Scientist: An arginine stands out at this site, touched by both a helix and a strand of the binder. It belongs to our target, the Abnormal cell migration protein 18-like fibronectin type I domain-containing protein from Tylenchomorpha.

The target sequence is: MESKIKTILTLITLFALIANIYGQGVCVHQGKEYRNGEEWTYRSFIMRCDVHHNYWQTKVVACVSLMGDRIPVGGQKSDRHGLWKCIQDPSGNTRLVQE

The starting minibinder, 63 residues long, is: MLEEVTEEEFERKIREYEEMREKAPPGGGVYVVAFRVRKKDDSTVLVFVAIPIGPYPPPEEEN

Modelled complex:
């Protein structure tokens, strides 16, 4: 009984450590895995996976206008709907503004 | 149909989302919300906002 319990706890601990390492190697967004440097579009934003030694994050690198134009953070573009600005503030929020 | 808000209501709602993100488990995604924001000069702008989930600024990388 006690020996089997120790063995089970050891296996659970090893699995948790292995899963933690693999989880640090990818970003997870809406149940999908992305690799370091991989980009994808989510709603009006283009995301990028940044993987570090002890954490990962999803960063916004661009906005996408209603016309489908890619607007890098800090940029702007005019189209038939107006002027689209892609603004990132110090709190990390990214705004796509149609003026 | 997008919710129309004043500038003050917009800032309050953004703060509410930021408070919720601090309570969210680590996941590295974003919340995306949209508003039509009415300015004091009675003009409106369409605003889409991506709000990071989890701690901000992110922790420094360890070597």
């Amino acid at each position: 009984m006690e020996s089997k319990i120790k063995t089970i706890l050891t296996l659970i601990t090893l699995f948790a450590l292995i899963a933690n390492i693999y989880g640090q190697g990818v970003c997870v967004h809406q149940g999908k895995e992305y690799r370091n440097g991989e980009e994808w579009t989510y709603r009006s934003f283009i995301m990028r996976c940044d993987v570090h030694h002890n954490y990962w994050q999803t960063k916004v690198v661009a906005c996408v206008s209603l016309m489908g134009d890619r607007i890098p953070v800090g940029g702007q573009k005019s189209d038939r709907h107006g002027l689209w600005k892609c603004i990132q503030d110090p709190s990390g929020n990214t705004r796509l503004v149609q003026e | 149909m997008l919710e129309e808000v004043t500038e003050e209501e917009f800032e309050r709602k953004i703060r509410e989302y930021e408070e919720m993100r601090e309570k969210a488990p680590p996941g590295g995604g974003v919340y995306v919300v949209a508003f039509r924001v009415r300015k004091k000069d009675d003009s409106t702008v369409l605003v889409f906002v991506a709000i990071p989930i989890g701690p901000y600024p992110p922790p420094e990388e360890e070597n």

Colleague: That is the target's R95, on the T94 to Q98 stretch that pairs with the binder's third strand. All structures and binding effects here are computed, not measured in a laboratory.

Scientist: What does A50E+E60D+E62M do? The binder's A50, on that strand, rests against target F45 and shares a backbone hydrogen bond with T94. Its loop residues E60 and E62 only graze target Y55 and N54.

Colleague: Predicted affinity is far lower, and no reliable pose emerges. A charge against F45 may disrupt the strand pairing, though the changes can't be separated.

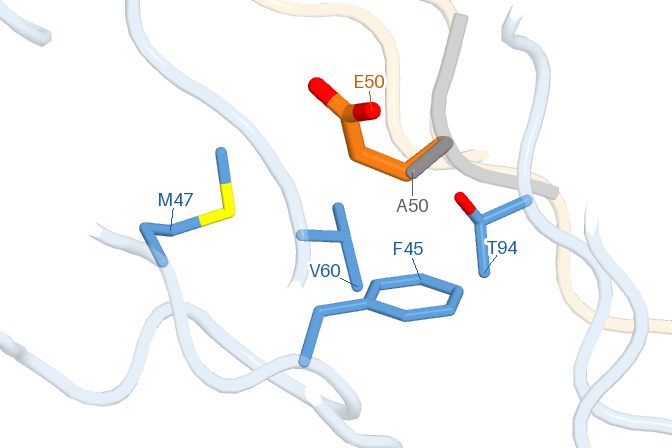
A50E near target F45, M47, V60 and T94, with the old side chain gray, the new one orange and target residues blue. Throughout, dashed lines are the polar contacts of just the one model drawn; the text counts only contacts that most of the models share.

Scientist: Back on the starting design, what about V49W? This strand valine lies against target R95.

Colleague: The variant is less likely to bind, by the model. Tryptophan reaches target N93 as well as R95, but the binder's I51 loses N93. The large ring may crowd its neighbor out.

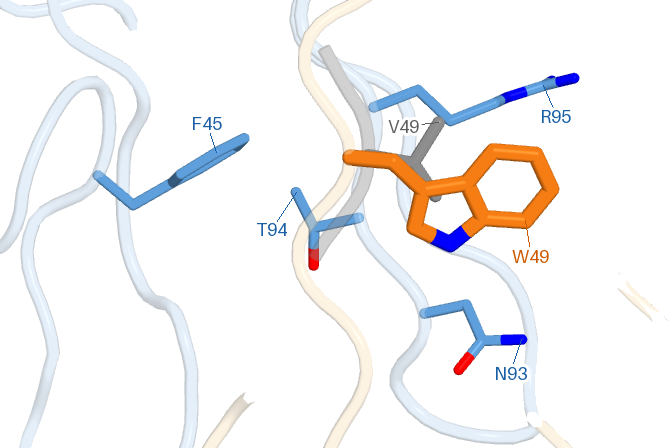
V49W beside target N93, T94 and R95.

Scientist: And E18N+V47A+A50R? Helix residue E18 hydrogen-bonds to target N93, V47 packs against target V97, and A50 sits on target F45.

Colleague: Predicted affinity falls sharply, with no dependable pose. Both variants that put a larger, charged residue at position 50 behave this way, suggesting a tight, nonpolar spot, but neither isolates that change.

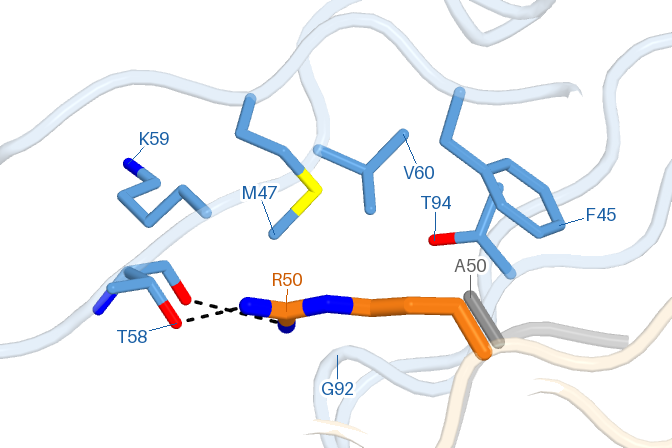
A50R among target F45, M47, T58, V60 and T94.

Scientist: How does Y56R fare? This loop tyrosine leans on target S91 and G92.

Colleague: Predicted affinity is about the same, so tyrosine stays. Arginine lies against target W56 instead and bonds to it backbone to backbone. The loop seems to trade one resting place for another.

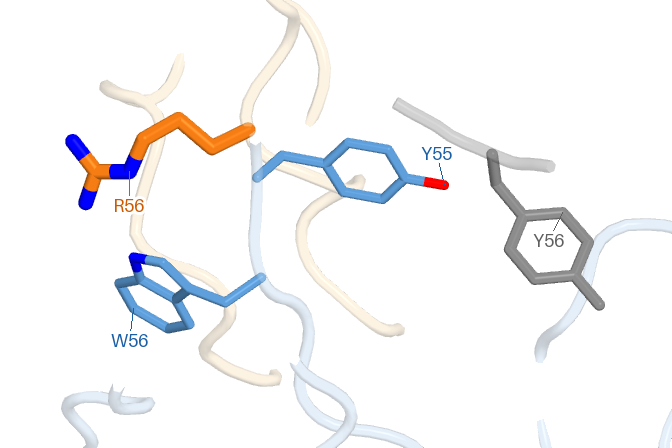
Y56R near target Y55 and W56, with the old binder laid onto the new pose.

Scientist: What happens with V45R, where the third strand touches target V97?

Colleague: Predicted affinity is higher, making this the best design so far. Arginine packs along target V97 and Q98 and forms a salt bridge with E99. The pose shifts, bringing the binder's L46 onto target W84 and its Y56 away from S91 and G92. A long, positive side chain probably suits the target's acidic end.

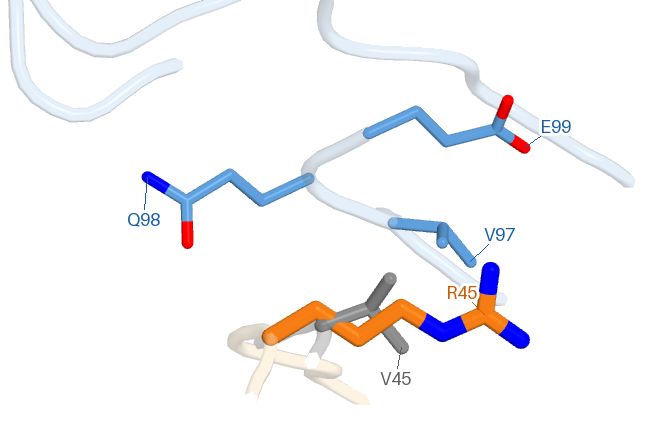
V45R alongside target V97, Q98 and E99.

Scientist: With R45 in place, what of L46T? The leucine contacts target W84 and Q98, and its backbone bonds to Q98.

Colleague: That one is less likely to bind, by the model. Threonine still hydrogen-bonds to Q98 but no longer reaches W84. Leucine's longer, nonpolar side chain is presumably the better partner for the tryptophan ring.

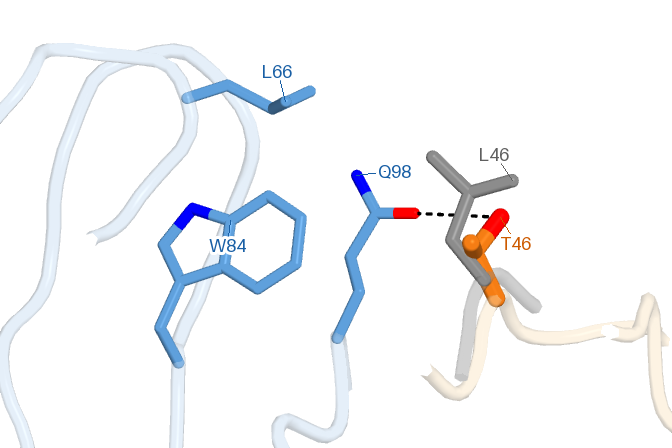
L46T near target L66, W84 and Q98.

Scientist: Consider E18N+G29Q+Y56A. E18 bonds to target N93, and loop residue G29 brushes target V28, H29 and T58. The binder's Y56 now lies on target W56, with a backbone bond.

Colleague: Predicted affinity rises, and all three changes carry forward in the best design so far. N18 keeps the bond to N93, and A56 touches target W56 and Q57. Q29 packs against target H29 and hydrogen-bonds to the backbone of V28 and Q30. That new anchor is a plausible reason, but the credit can't be divided.

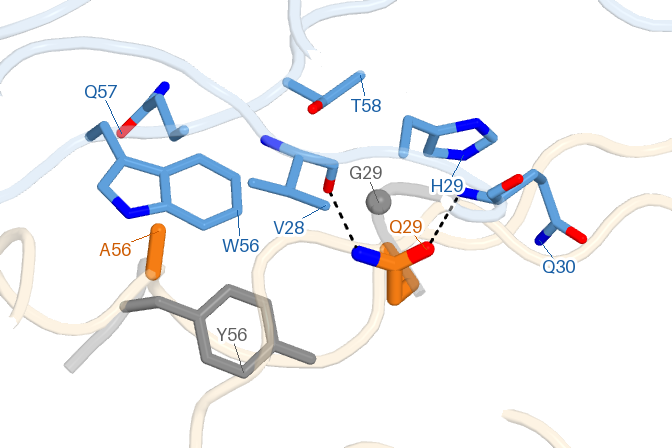
Y56A and G29Q with target V28, H29, Q30, W56 and Q57.

Scientist: What about I14A? This helix isoleucine only skims target N93 and R95.

Colleague: Predicted affinity is lower. Alanine makes no lasting contact, and the binder's F10 and E11 lose their packing and salt bridge with R95. I14 may help position the helix against that arginine.

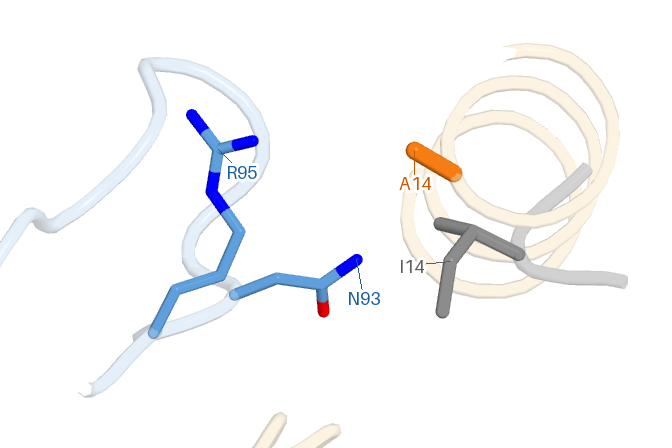
I14A near target N93 and R95.

Scientist: How about F10A+R21E+Q29N? On the helix, F10 touches target R95, while R21 bonds to target N93 and the S91 backbone. Q29 holds target V28, H29 and Q30.

Colleague: By the model, this variant is less likely to bind. A10 and E21 lose touch with the target, and the shorter N29 only grazes H29. Any of these losses could be responsible.

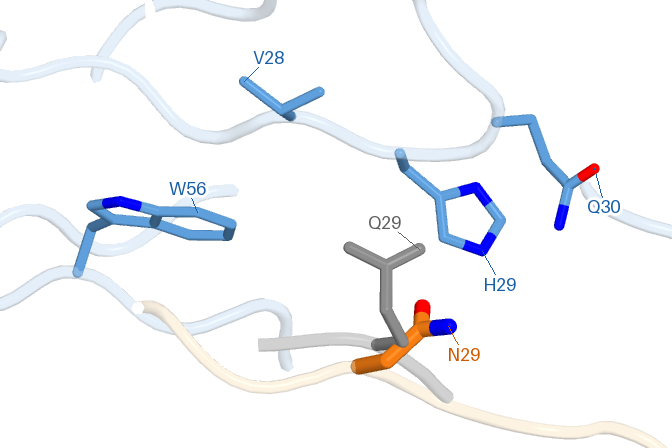
Q29N near target V28, H29 and Q30.

Scientist: What does G27T do? That loop glycine has only a faint contact with target W56.

Colleague: It raises predicted affinity and joins the best design so far. Threonine's contact with W56 is just as faint, so direct packing doesn't explain it. The binder's V32 gains a backbone hydrogen bond to target R43, perhaps because the loop is less flexible.

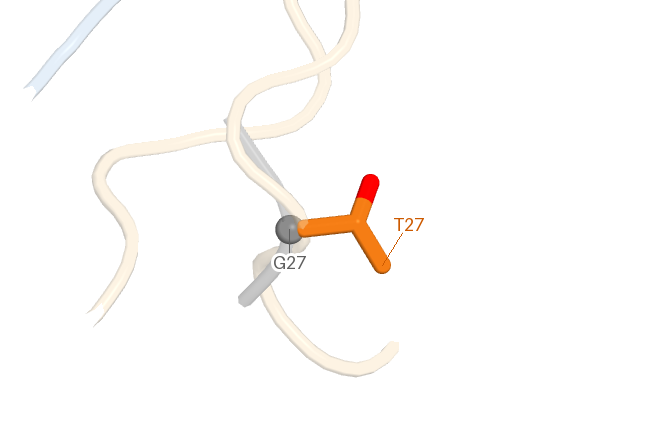
G27T, with no target residue close enough to be drawn.

Scientist: And P58L, at a loop proline resting on target N54?

Colleague: Predicted affinity holds about level, so proline stays. Leucine spreads over target N54, Y55 and W56 and makes a backbone bond with N54. The binder's V32 and P57 lose their bonds to target R43 and W56, which may offset that.

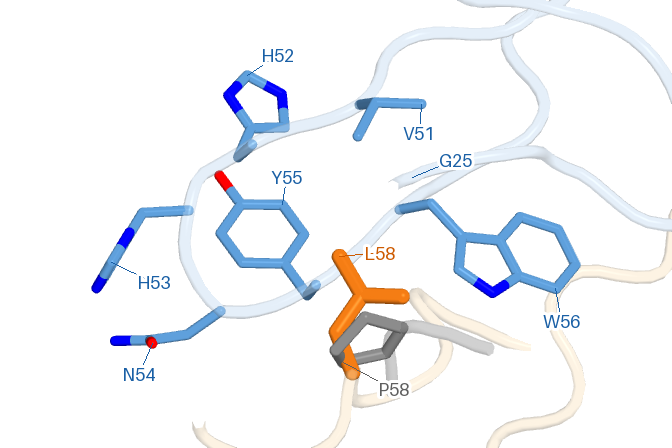
P58L beside target N54, Y55 and W56.

Scientist: What about P58L+E61A+E62A? P58 sits on target N54, and neither tail glutamate has a lasting contact.

Colleague: It is about as likely to bind, by the model, and isn't kept. Leucine makes the same contacts as before and the alanines stay clear, so those charges appear to matter little.

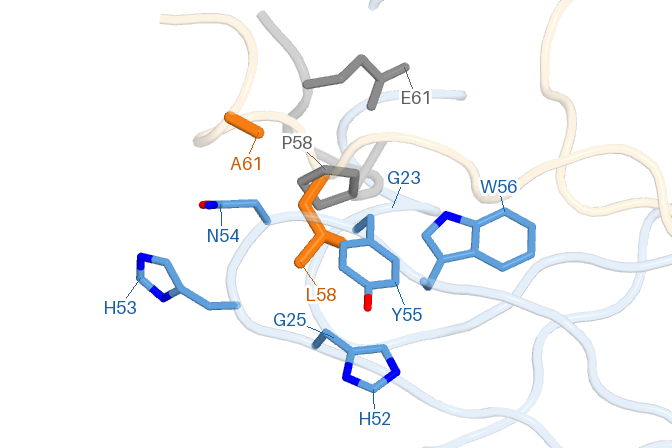
P58L and E61A near target H53, N54, Y55 and W56.

Scientist: How does M1Q+K40P+E60A fare? All are loop positions without a stable hold on the target.

Colleague: Predicted affinity is essentially unchanged, and none is adopted. The new residues don't engage the target either, which probably explains it.

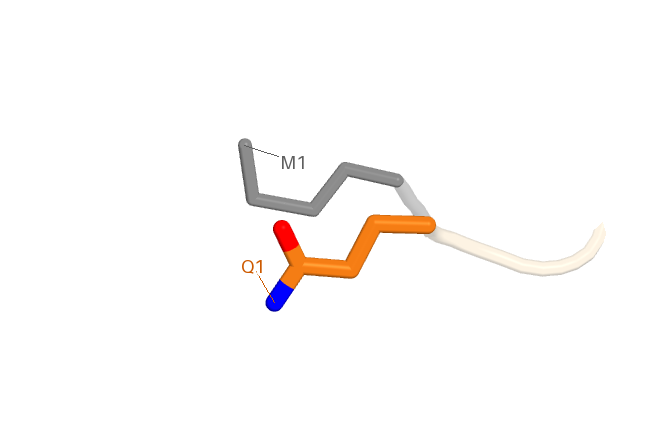
M1Q, with no target residue near enough to show.

Scientist: What of V32P, in the second strand? Valine contacts target Y42, R43 and F45, and its backbone bonds to R43.

Colleague: There is no clear shift in predicted affinity, so valine remains. Proline still packs against Y42 and R43, but loses F45 and the backbone bond. The contacts don't explain why that costs so little.

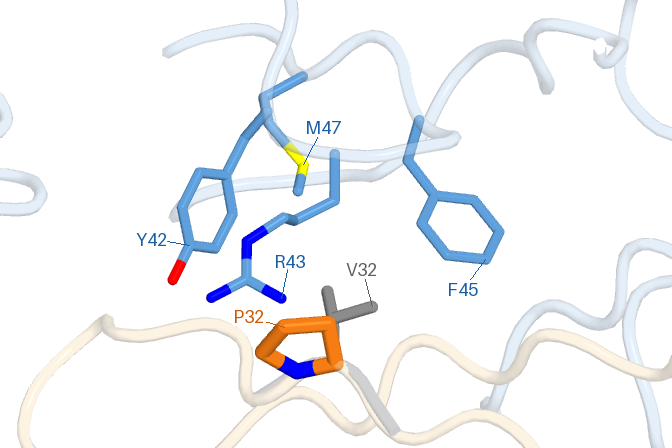
V32P against target Y42, R43 and F45.

Scientist: And V49I? The valine now touches both N93 and R95 on the target.

Colleague: Predicted affinity drops. Isoleucine retains only R95, and the binder's E11, N18 and V32 lose their bonds to target R95, S91 and R43. Together with the tryptophan result, this suggests little room for anything larger than valine.

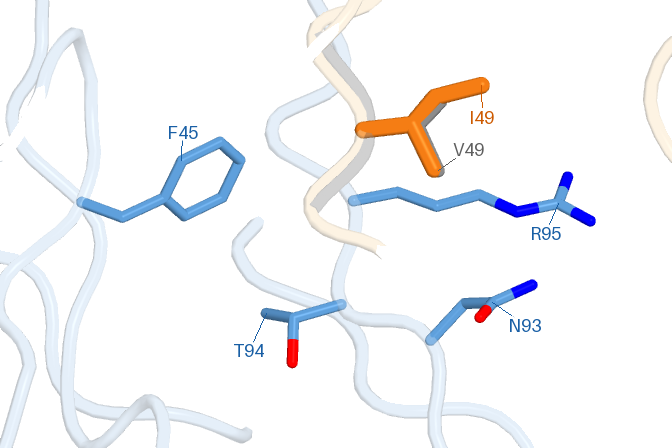
V49I beside target N93, T94 and R95.

Scientist: What happens with F10L+N18H+P55I? F10 lies on target R95, N18 bonds to target S91 and N93, and loop residue P55 touches target Y55.

Colleague: The combination is less likely to bind, by the model. L10 hardly reaches R95, H18 touches S91 without the hydrogen bonds, and I55 keeps Y55. A looser helix contact is the likely cause, though no change is isolated.

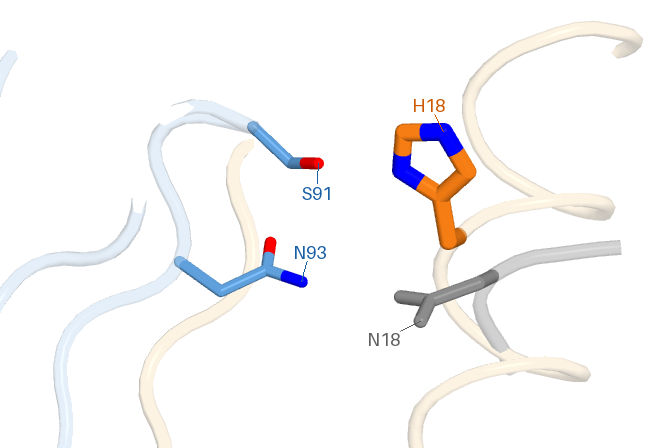
N18H near target S91 and N93.

Scientist: What about E60A alone? This tail glutamate has no persistent target contact.

Colleague: Predicted affinity stays about where it is, and glutamate is retained. Alanine makes no lasting contact either, consistent with a position outside the interface.

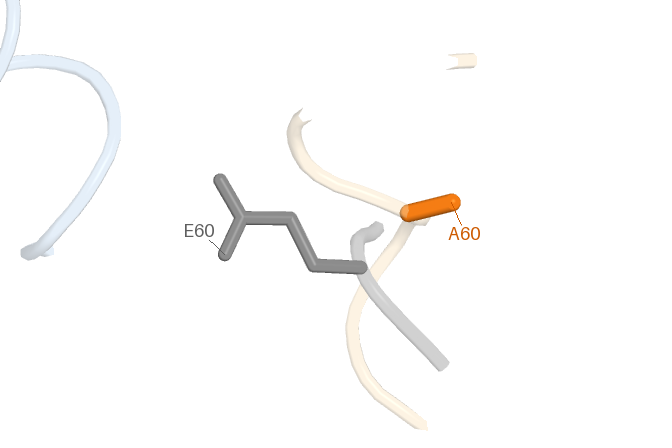
E60A, with no target residue within drawing distance.

Scientist: Which design is best overall?

Colleague: The one carrying E18N+G27T+G29Q+V45R+Y56A. Its predicted affinity is far higher than the starting design's, and its interface is modelled with confidence.

Its sequence is: MLEEVTEEEFERKIREYNEMREKAPPTGQVYVVAFRVRKKDDSTRLVFVAIPIGPAPPPEEEN

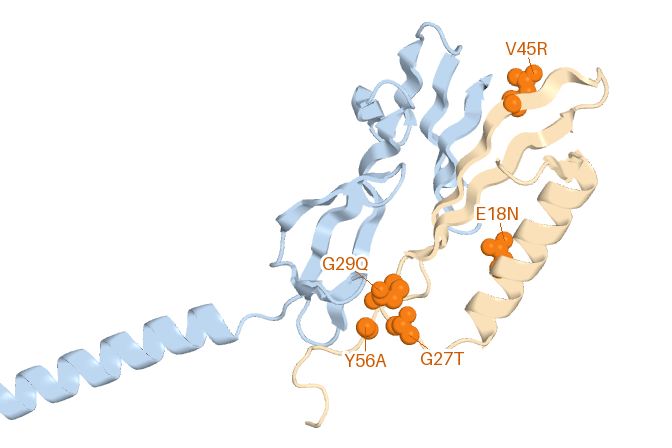
The final complex, with the target pale blue, the binder pale orange and side chains that differ from the start as orange spheres.

Scientist: So what does this target want from a binder?

Colleague: The predictions favor a strand whose positions 46, 48 and 50 pair with target Q98, L96 and T94. Its side chains are mostly nonpolar: leucine at 46 to reach target W84, phenylalanine at 48 and a small alanine at 50 against target F45, and valine at 49. Arginine is favored at 45, although its salt bridge to target E99 is absent from the final model.

On the helix, they favor F10 and E11 meeting target R95, apparently supported by I14, and the polar N18 and R21 bonding to target S91 and N93. In the loop, they favor threonine at 27 and, less certainly, a glutamine at 29 long enough to reach the target's backbone.

They argue against enlarging position 49, shrinking 14 or 46, stripping the helix contacts and, tentatively, placing a large charged residue at 50. Changes to the binder's tail make little predicted difference on their own.